# Fitting a nanobody to an archaeal TRASH domain

A protein surface built largely from loops poses a mixed chemical problem. Its exposed backbone and polar side chains give up water only at a cost, while the nonpolar groups between them offer little unless a partner matches their shape. The site studied here, on a TRASH domain-containing protein from Archaea, combined such loops with part of a helix and a few strand residues. The binder was a nanobody of 123 residues.

Target sequence: MKRNYDGCALCDATWGDYWREVEGERMFFCCSICADAFENMVKRVKKETGWGKIDSISIEGNYSRGRDCVATNGKEKVEFFFRHEDGIITEFRVKNQGTKPVP

Starting nanobody: QVQLQESGGGLVQAGGSLRLSCTTSGLTSNIIELSWFRQAPGEEREFVGAINAFNGKTDYADSVKGRFTISRDNAKNTFYLQMNSLKTEDTAVYYCAAIVFHRYGYGRFYDYWGQGTQVTVSS

Computed backbone of the complex, before any changes:
């Protein structure tokens, strides 16, 4: 998975120095909470879709409302919503899943 | 460790406008997100909108999108909710909130809330 930005992969905070390997990519997180939430979200996507890997995830929304996301594996996409509290997934809903490449 | 104080609520006619302010104090450098919620009598508290503390990106509930705007003045430690084209269903107590990262051991996120300000929209 590839995410290009100057902050935490989940909340955009620029402090901290937490790095984790996620889907073969070294990703920056501001803290263990965001790292755990992201990793747990990835695991849940794989469980729900049966995918062996994820190529990219786009994330919208925020902590207060929850996050609306699109993940791809190059051939399929899934749209989903999630929330977490202190890194533990508290809501996860698949909205749509397709077998065609994301446009 | 973060204090929030709303102001600017009141009575306004439908179609009118009102601007709410939320002043933040304390350990404000640990804020990751600022938001507005509202609660009408007998209803659950409802998300209105949020602003990211680092890049200023905003997000809104569908019910207020296009009518409400969140902005921030970092020099004054204040963020705002500009409410336009108000409807009677916008009547509620409006709360500002902050999500704050506290570094204890593994760290935790805490929610801090203001006391609320009443907005009443008359027909």
């Amino acid at each position: 998975m590839k995410r290009n930005y100057d902050g935490c992969a989940l909340c955009d905070a620029t402090w901290g120095d937490y790095w984790r390997e996620v889907e073969g990519e070294r990703m920056f997180f501001c803290c263990s909470i965001c790292a755990d939430a992201f990793e747990n979200m990835v695991k849940r996507v794989k469980k729900e879709t049966g995918w062996g890997k994820i190529d990219s995830i786009s994330i919208e929304g925020n902590y207060s409302r929850g996050r609306d996301c699109v993940a791809t594996n190059g051939k399929e996409k899934v749209e989903f919503f999630f929330r977490h509290e202190d890194g533990i997934i508290t809501e996860f809903r698949v909205k749509n899943q397709g077998t065609k490449p994301v446009p | 460790q973060v204090q929030l104080q709303e102001s600017g609520g009141g009575l306004v006619q439908a179609g009118g406008s009102l601007r709410l302010s939320c002043t933040t104090s304390g350990l404000t450098s640990n804020i990751i997100e600022l938001s507005w919620f509202r609660q009408a009598p007998g209803e659950e508290r409802e998300f209105v909108g949020a602003i990211n503390a680092f890049n200023g990106k905003t997000d809104y509930a569908d019910s207020v999108k296009g009518r409400f705007t969140i902005s921030r003045d970092n020099a004054k430690n204040t963020f705002y909710l500009q409410m336009n084209s108000l409807k009677t269903e916008d009547t509620a107590v409006y709360y500002c909130a902050a999500i704050v990262f506290h570094r204890y051991g593994y760290g935790r996120f805490y929610d801090y809330w203001g006391q609320g300000t009443q907005v009443t929209v008359s027909s």

Residues were numbered sequentially along each chain, not by an antibody scheme. All structures and binding outcomes were computational predictions, and none was measured.

In the starting model, the nanobody's three complementarity-determining loops (CDRs) all reached the target. CDR1 met the target's Trp15 and its Asn62–Ser64 loop, while CDR2 lay along Cys11–Trp15 and also reached Asn62 and Arg65. CDR3 extended across the target's helix at Ser32 and Ile33 to Asp86. Each trial was compared with the parent, the best design up to that point.

## Trial 1: Y106F

Y106F, in CDR3, ranked about the same as the parent and was not kept. The binder's Tyr106 had rested against the target's Ser32 and shared a backbone hydrogen bond with it. Phenylalanine, which lacks the hydroxyl, only grazed that serine, so the original contacts appeared to contribute little.

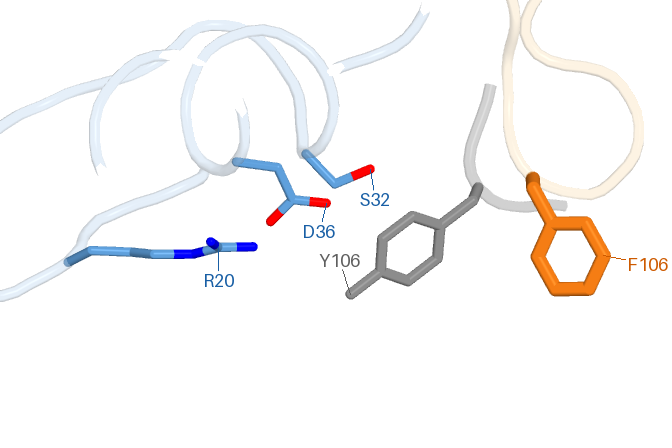
Y106F near the target's Arg20, Ser32 and Asp36, with the old side chain in gray, the new one in orange and target residues in blue. Dashes in these pictures mark polar contacts in a single prediction; some don't hold up in repeat predictions, and the text doesn't count them.

## Trial 2: E33R

The CDR1 substitution E33R ranked far worse. The binder's Glu33 had lain against the target's Asn62 and Tyr63, hydrogen bonding to the backbone of Tyr63 and Ser64 and to the serine side chain. No reliable pose was predicted with arginine. A carboxylate accepts hydrogen bonds whereas the larger, positive guanidinium donates them, so arginine probably could not satisfy this loop.

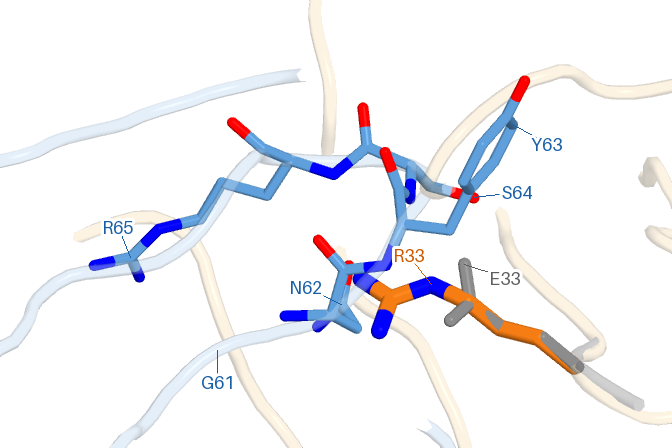
E33R, laid onto the parent's pose, beside the target's Gly61 to Arg65.

## Trial 3: G107S

With G107S in CDR3, the ranking was essentially unchanged, and the parent stayed. Both the binder's glycine and the serine that replaced it merely brushed the target's Ile33. A small side chain was evidently tolerated but found no new partner.

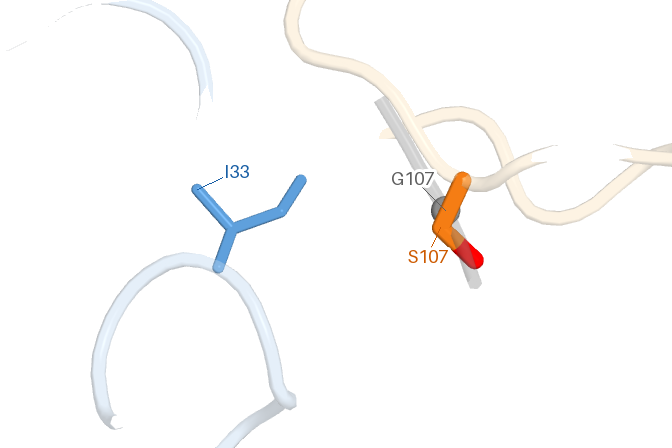
G107S next to the target's Ile33.

## Trial 4: F101L

F101L ranked level with the parent and was set aside. Phe101, in the binder's CDR3, had touched the target's Trp15, Cys31 and Ile33. Leucine lost Ile33 but kept the others, suggesting that this patch needed nonpolar bulk more than an aromatic ring.

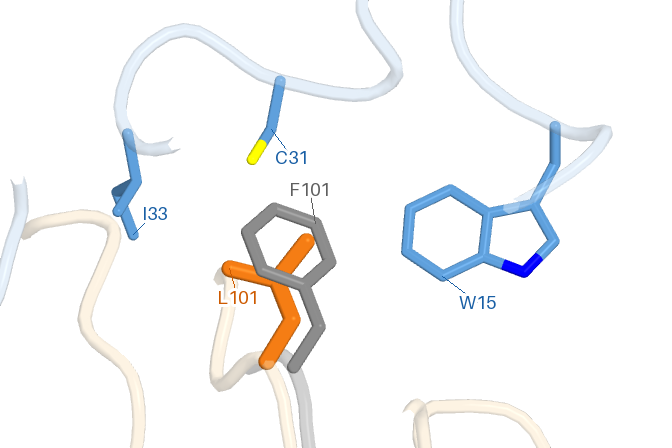
F101L among the target's Trp15, Cys31 and Ile33.

## Trial 5: A50I and N52F

Together, the CDR2 substitutions A50I and N52F ranked far worse. The binder's Ala50 had sat just within reach of the target's Asn62, and its Asn52 had hydrogen bonded to the backbone of the target's Cys11. The variant could not be placed on the target with confidence. Added bulk or the loss of the polar amide may have been responsible, but the trial did not separate the substitutions.

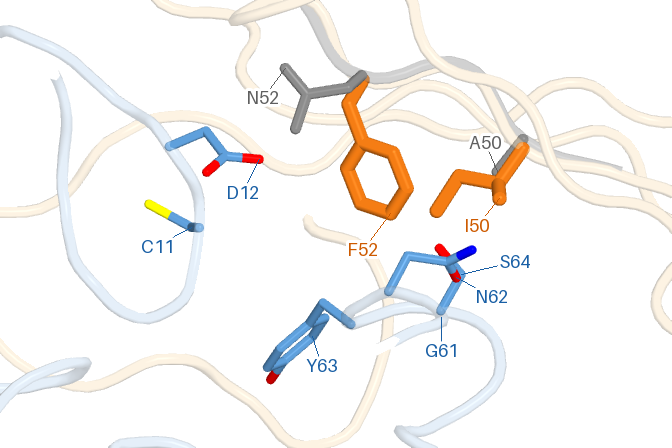
A50I and N52F, laid onto the parent's pose, near the target's Cys11, Asp12 and Gly61 to Ser64.

## Trial 6: I32M

I32M ranked better and became the parent. This CDR1 position lay against the target's Trp15 both before and after, so no new partner explained the gain. Methionine is unbranched and flexible, with a polarizable sulfur, and may have settled more closely against the indole ring.

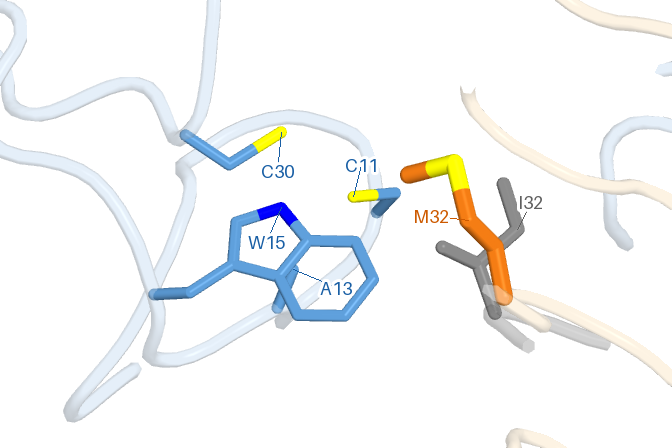
I32M with the target's Cys11, Ala13, Trp15 and Cys30.

## Trial 7: G107E

G107E also ranked better and was carried forward alongside Met32. Where the binder's glycine had hardly reached the target's Ile33, glutamate lay against it and hydrogen bonded to both the backbone and side chain of the target's Ser32. The first turn of a helix often exposes amide groups that suit a carboxylate. Since serine had made no difference here, the gain probably required glutamate's reach, its charge or both.

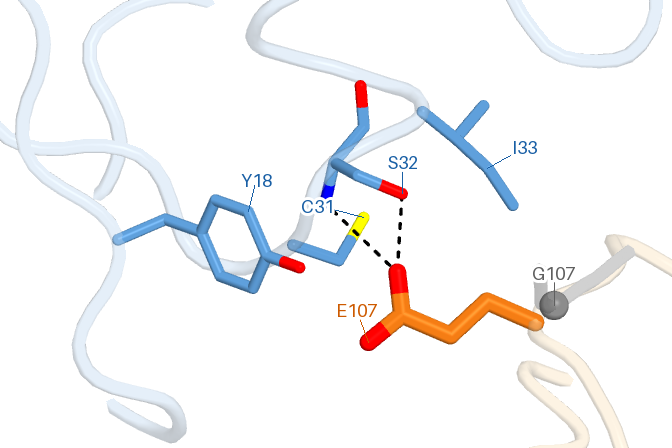
G107E beside the target's Tyr18, Cys31, Ser32 and Ile33.

## Trial 8: S29G and F109H

The pairing of S29G in CDR1 with F109H in CDR3 ranked worse. Binder position 29 only skimmed the target's Trp15 in either form. Phe109, however, had nestled among the target's Cys31, Ile33, Tyr63 and His84, with a backbone hydrogen bond to Asp86, and histidine retained only Ile33.

New hydrogen bonds from the binder's Ser35 to the target's Ser64, and from its Glu107 to the target's Tyr18, did not compensate. The smaller, more polar ring was the likelier cause, although a cost from glycine could not be excluded.

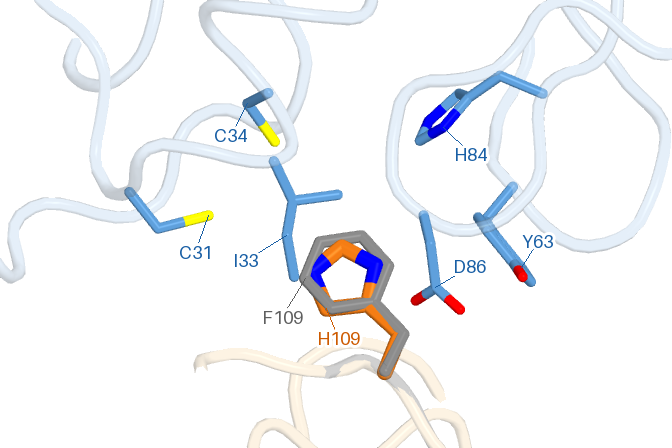
F109H amid the target's Cys31, Ile33, Cys34, Tyr63, His84 and Asp86.

## Trial 9: A50M

Made alone, A50M in CDR2 ranked worse. Methionine pressed against the target's Asn62, which alanine had scarcely touched, and the binder's Glu107 gained a hydrogen bond to the target's Tyr18. Yet the binder's framework Phe37 lost the target's Ser64, and its Phe109 lost the target's His84. The extra bulk seemed to shift the interface, a reading consistent with the earlier variant containing Ile50.

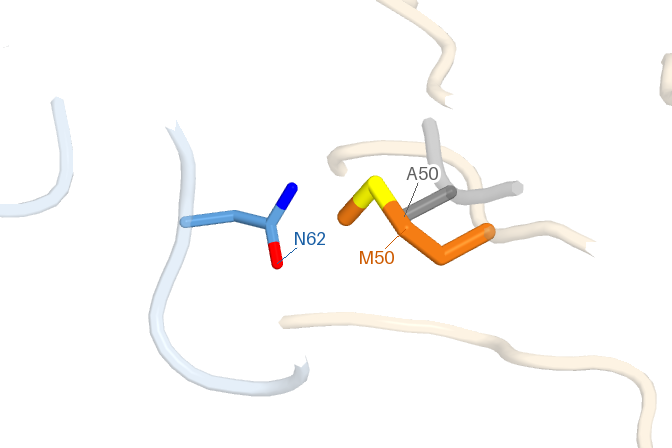
A50M next to the target's Asn62.

## Trial 10: R108H and D111K

The CDR3 pair R108H and D111K ranked better, and both substitutions joined the parent. The binder's Arg108 had formed a salt bridge with the target's Asp86, whereas histidine hydrogen bonded to that aspartate and lay against it. Binder position 111 remained peripheral, exchanging a glancing contact with the target's Tyr63 for one with Ser64. A closer fit at Asp86 or the charge reversal at 111 could have helped, but neither was tested alone.

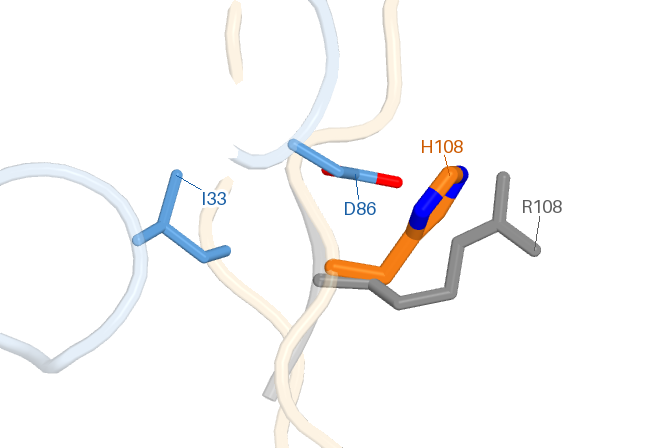
R108H with the target's Ile33 and Asp86.

## Trial 11: I99R

I99R, in CDR3, ranked far worse than this new parent. Arginine still touched the target's Tyr63, as isoleucine had, and the binder's Ser35 gained a hydrogen bond to the target's Ser64. The contacts therefore did not explain the drop. One possibility was the cost of drawing a charged group out of water without a counter-charge to meet it.

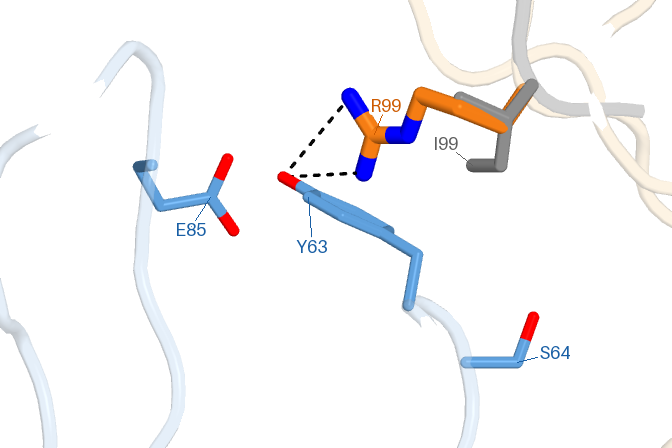
I99R near the target's Tyr63, Ser64 and Glu85.

## Trial 12: S35Y

The variant carrying S35Y, at the end of CDR1, ranked far worse. Serine had made only marginal contact with the target's Ser64, while tyrosine leaned on it and hydrogen bonded to its backbone. Meanwhile, the binder's Glu33 lost its bond to the Ser64 side chain, its Phe37 lost contact with that residue, and its Asp59 lost a bond to the target's Asn62. The large ring apparently won its contacts by displacing more valuable ones.

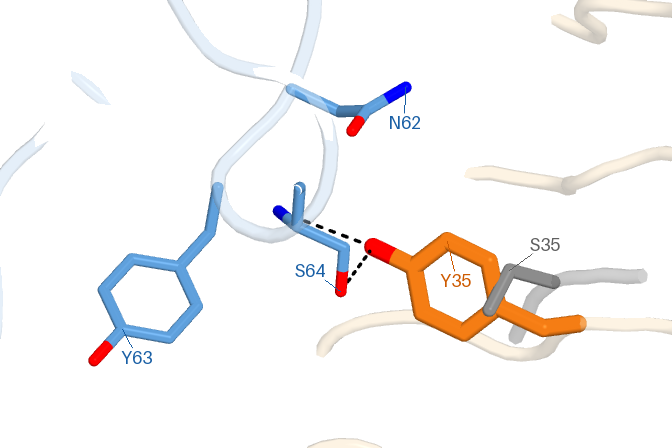
S35Y beside the target's Asn62, Tyr63 and Ser64.

## Trial 13: E33S

E33S in CDR1 ranked far worse as well. Serine gave up glutamate's hydrogen bonds and close contacts along the target's Asn62–Ser64 loop, leaving only a faint touch on Ser64. The binder's Ser35 picked up a bond to that serine, but its Phe109 lost the target's His84. With both arginine and serine faring poorly, the loop appeared to need an acceptor of glutamate's length.

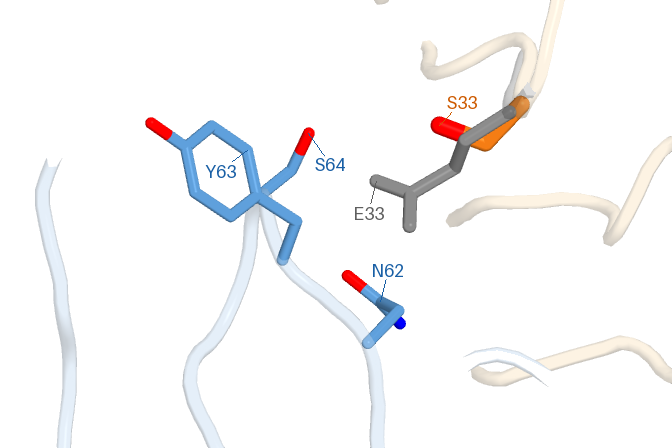
E33S along the target's Asn62, Tyr63 and Ser64.

## Trial 14: F109L

Introducing F109L into CDR3 gave a design that ranked worse. In this parent, Phe109 touched the target's Cys31, Ile33, Cys34, Tyr63 and His84. Leucine kept Ile33, Tyr63 and the backbone bond to Asp86 but lost the cysteines and His84, although the binder's Glu107 now reached Cys31. Considered with the histidine variant, this suggested that the pocket favored a ring both broad and nonpolar.

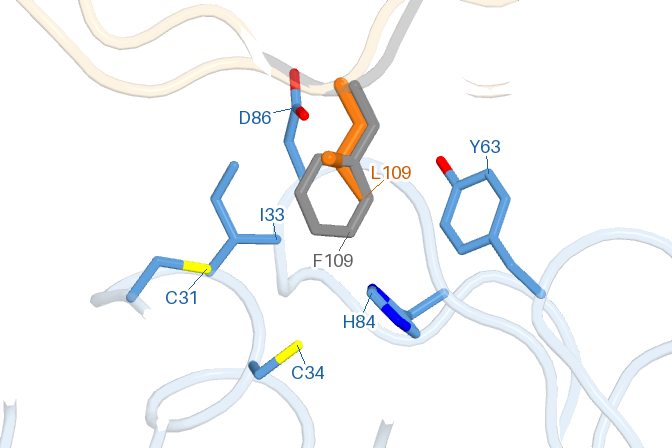
F109L amid the target's Cys31, Ile33, Cys34, Tyr63, His84 and Asp86.

## Trial 15: F54Y

F54Y, in CDR2, ranked below the parent. Phenylalanine had covered the target's Asp12, Ala13 and Trp15. Tyrosine added a hydrogen bond to Trp15 but left Asp12, and the binder's Met32 lost its own contact with the tryptophan. Despite a further bond between the binder's Ser35 and the target's Ser64, accommodating the hydroxyl seemed to cost more than it returned.

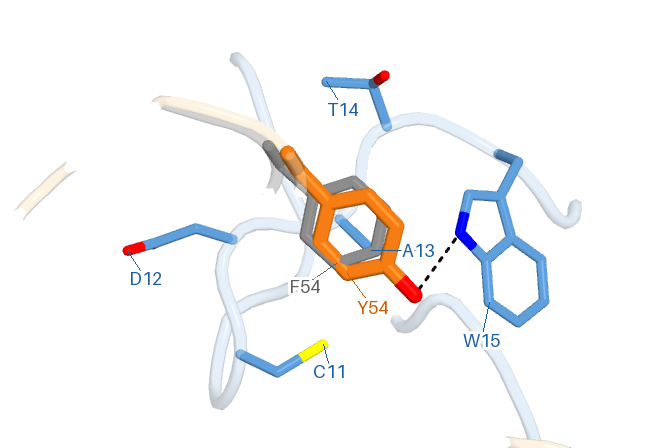
F54Y against the target's Cys11 to Trp15.

## Trial 16: F54A

Trimming the same residue with F54A also ranked worse. Of phenylalanine's partners on the target, alanine kept only Ala13, and the binder's Phe101 lost Trp15 too. Both replacements thus disturbed a neighbor's contact with the tryptophan, implying that Phe54 helped to organize a nonpolar cluster around it.

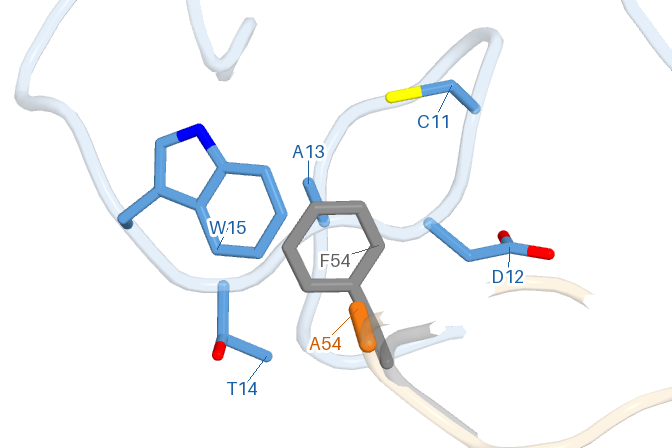
F54A against the target's Cys11 to Trp15.

## What the target favored

The best design came from trial 10 and carried I32M, G107E, R108H and D111K. It ranked far better than the starting nanobody, and its interface was predicted with confidence.

Final nanobody: QVQLQESGGGLVQAGGSLRLSCTTSGLTSNIMELSWFRQAPGEEREFVGAINAFNGKTDYADSVKGRFTISRDNAKNTFYLQMNSLKTEDTAVYYCAAIVFHRYGYEHFYKYWGQGTQVTVSS

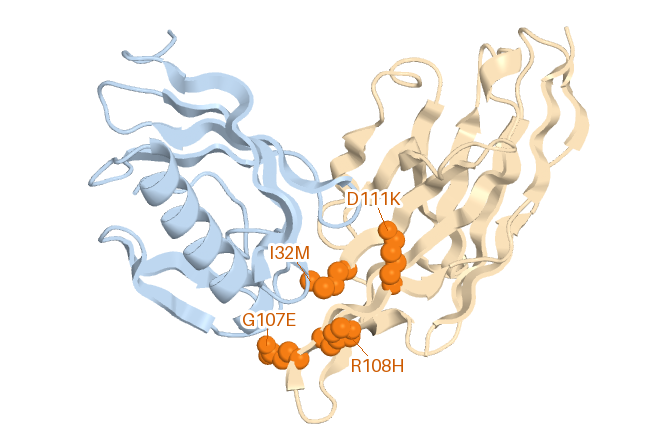
The final complex, with the target in pale blue, the binder in pale orange and side chains that differ from the start as orange spheres.

The predictions favored glutamates where the target offered backbone and serine hydrogen bonds. The binder's Glu33 served the target's Asn62–Ser64 loop, and its Glu107 served the helix at Ser32, also reaching Tyr18 in the final model. Retained polar contacts joined the binder's Asn52, Asn55 and Asp59 to the target's Cys11, Asp12 and Arg65 respectively, though none was tested alone. The binder's His108 met the target's Asp86 and was favored in combination with Lys111.

Nonpolar side chains carried much of the rest. Around the target's Trp15, the predictions favored methionine at binder position 32 and phenylalanine at 54, with either phenylalanine or leucine at 101. Beside the target's Tyr63, they preferred isoleucine to arginine at binder position 99, and phenylalanine in the pocket occupied by position 109.

The changes they disfavored were added bulk at binder positions 35 and 50, replacement of Glu33, and smaller or more polar side chains at 54 and 109. A new contact tended to be a poor exchange when it displaced those already made by neighboring residues.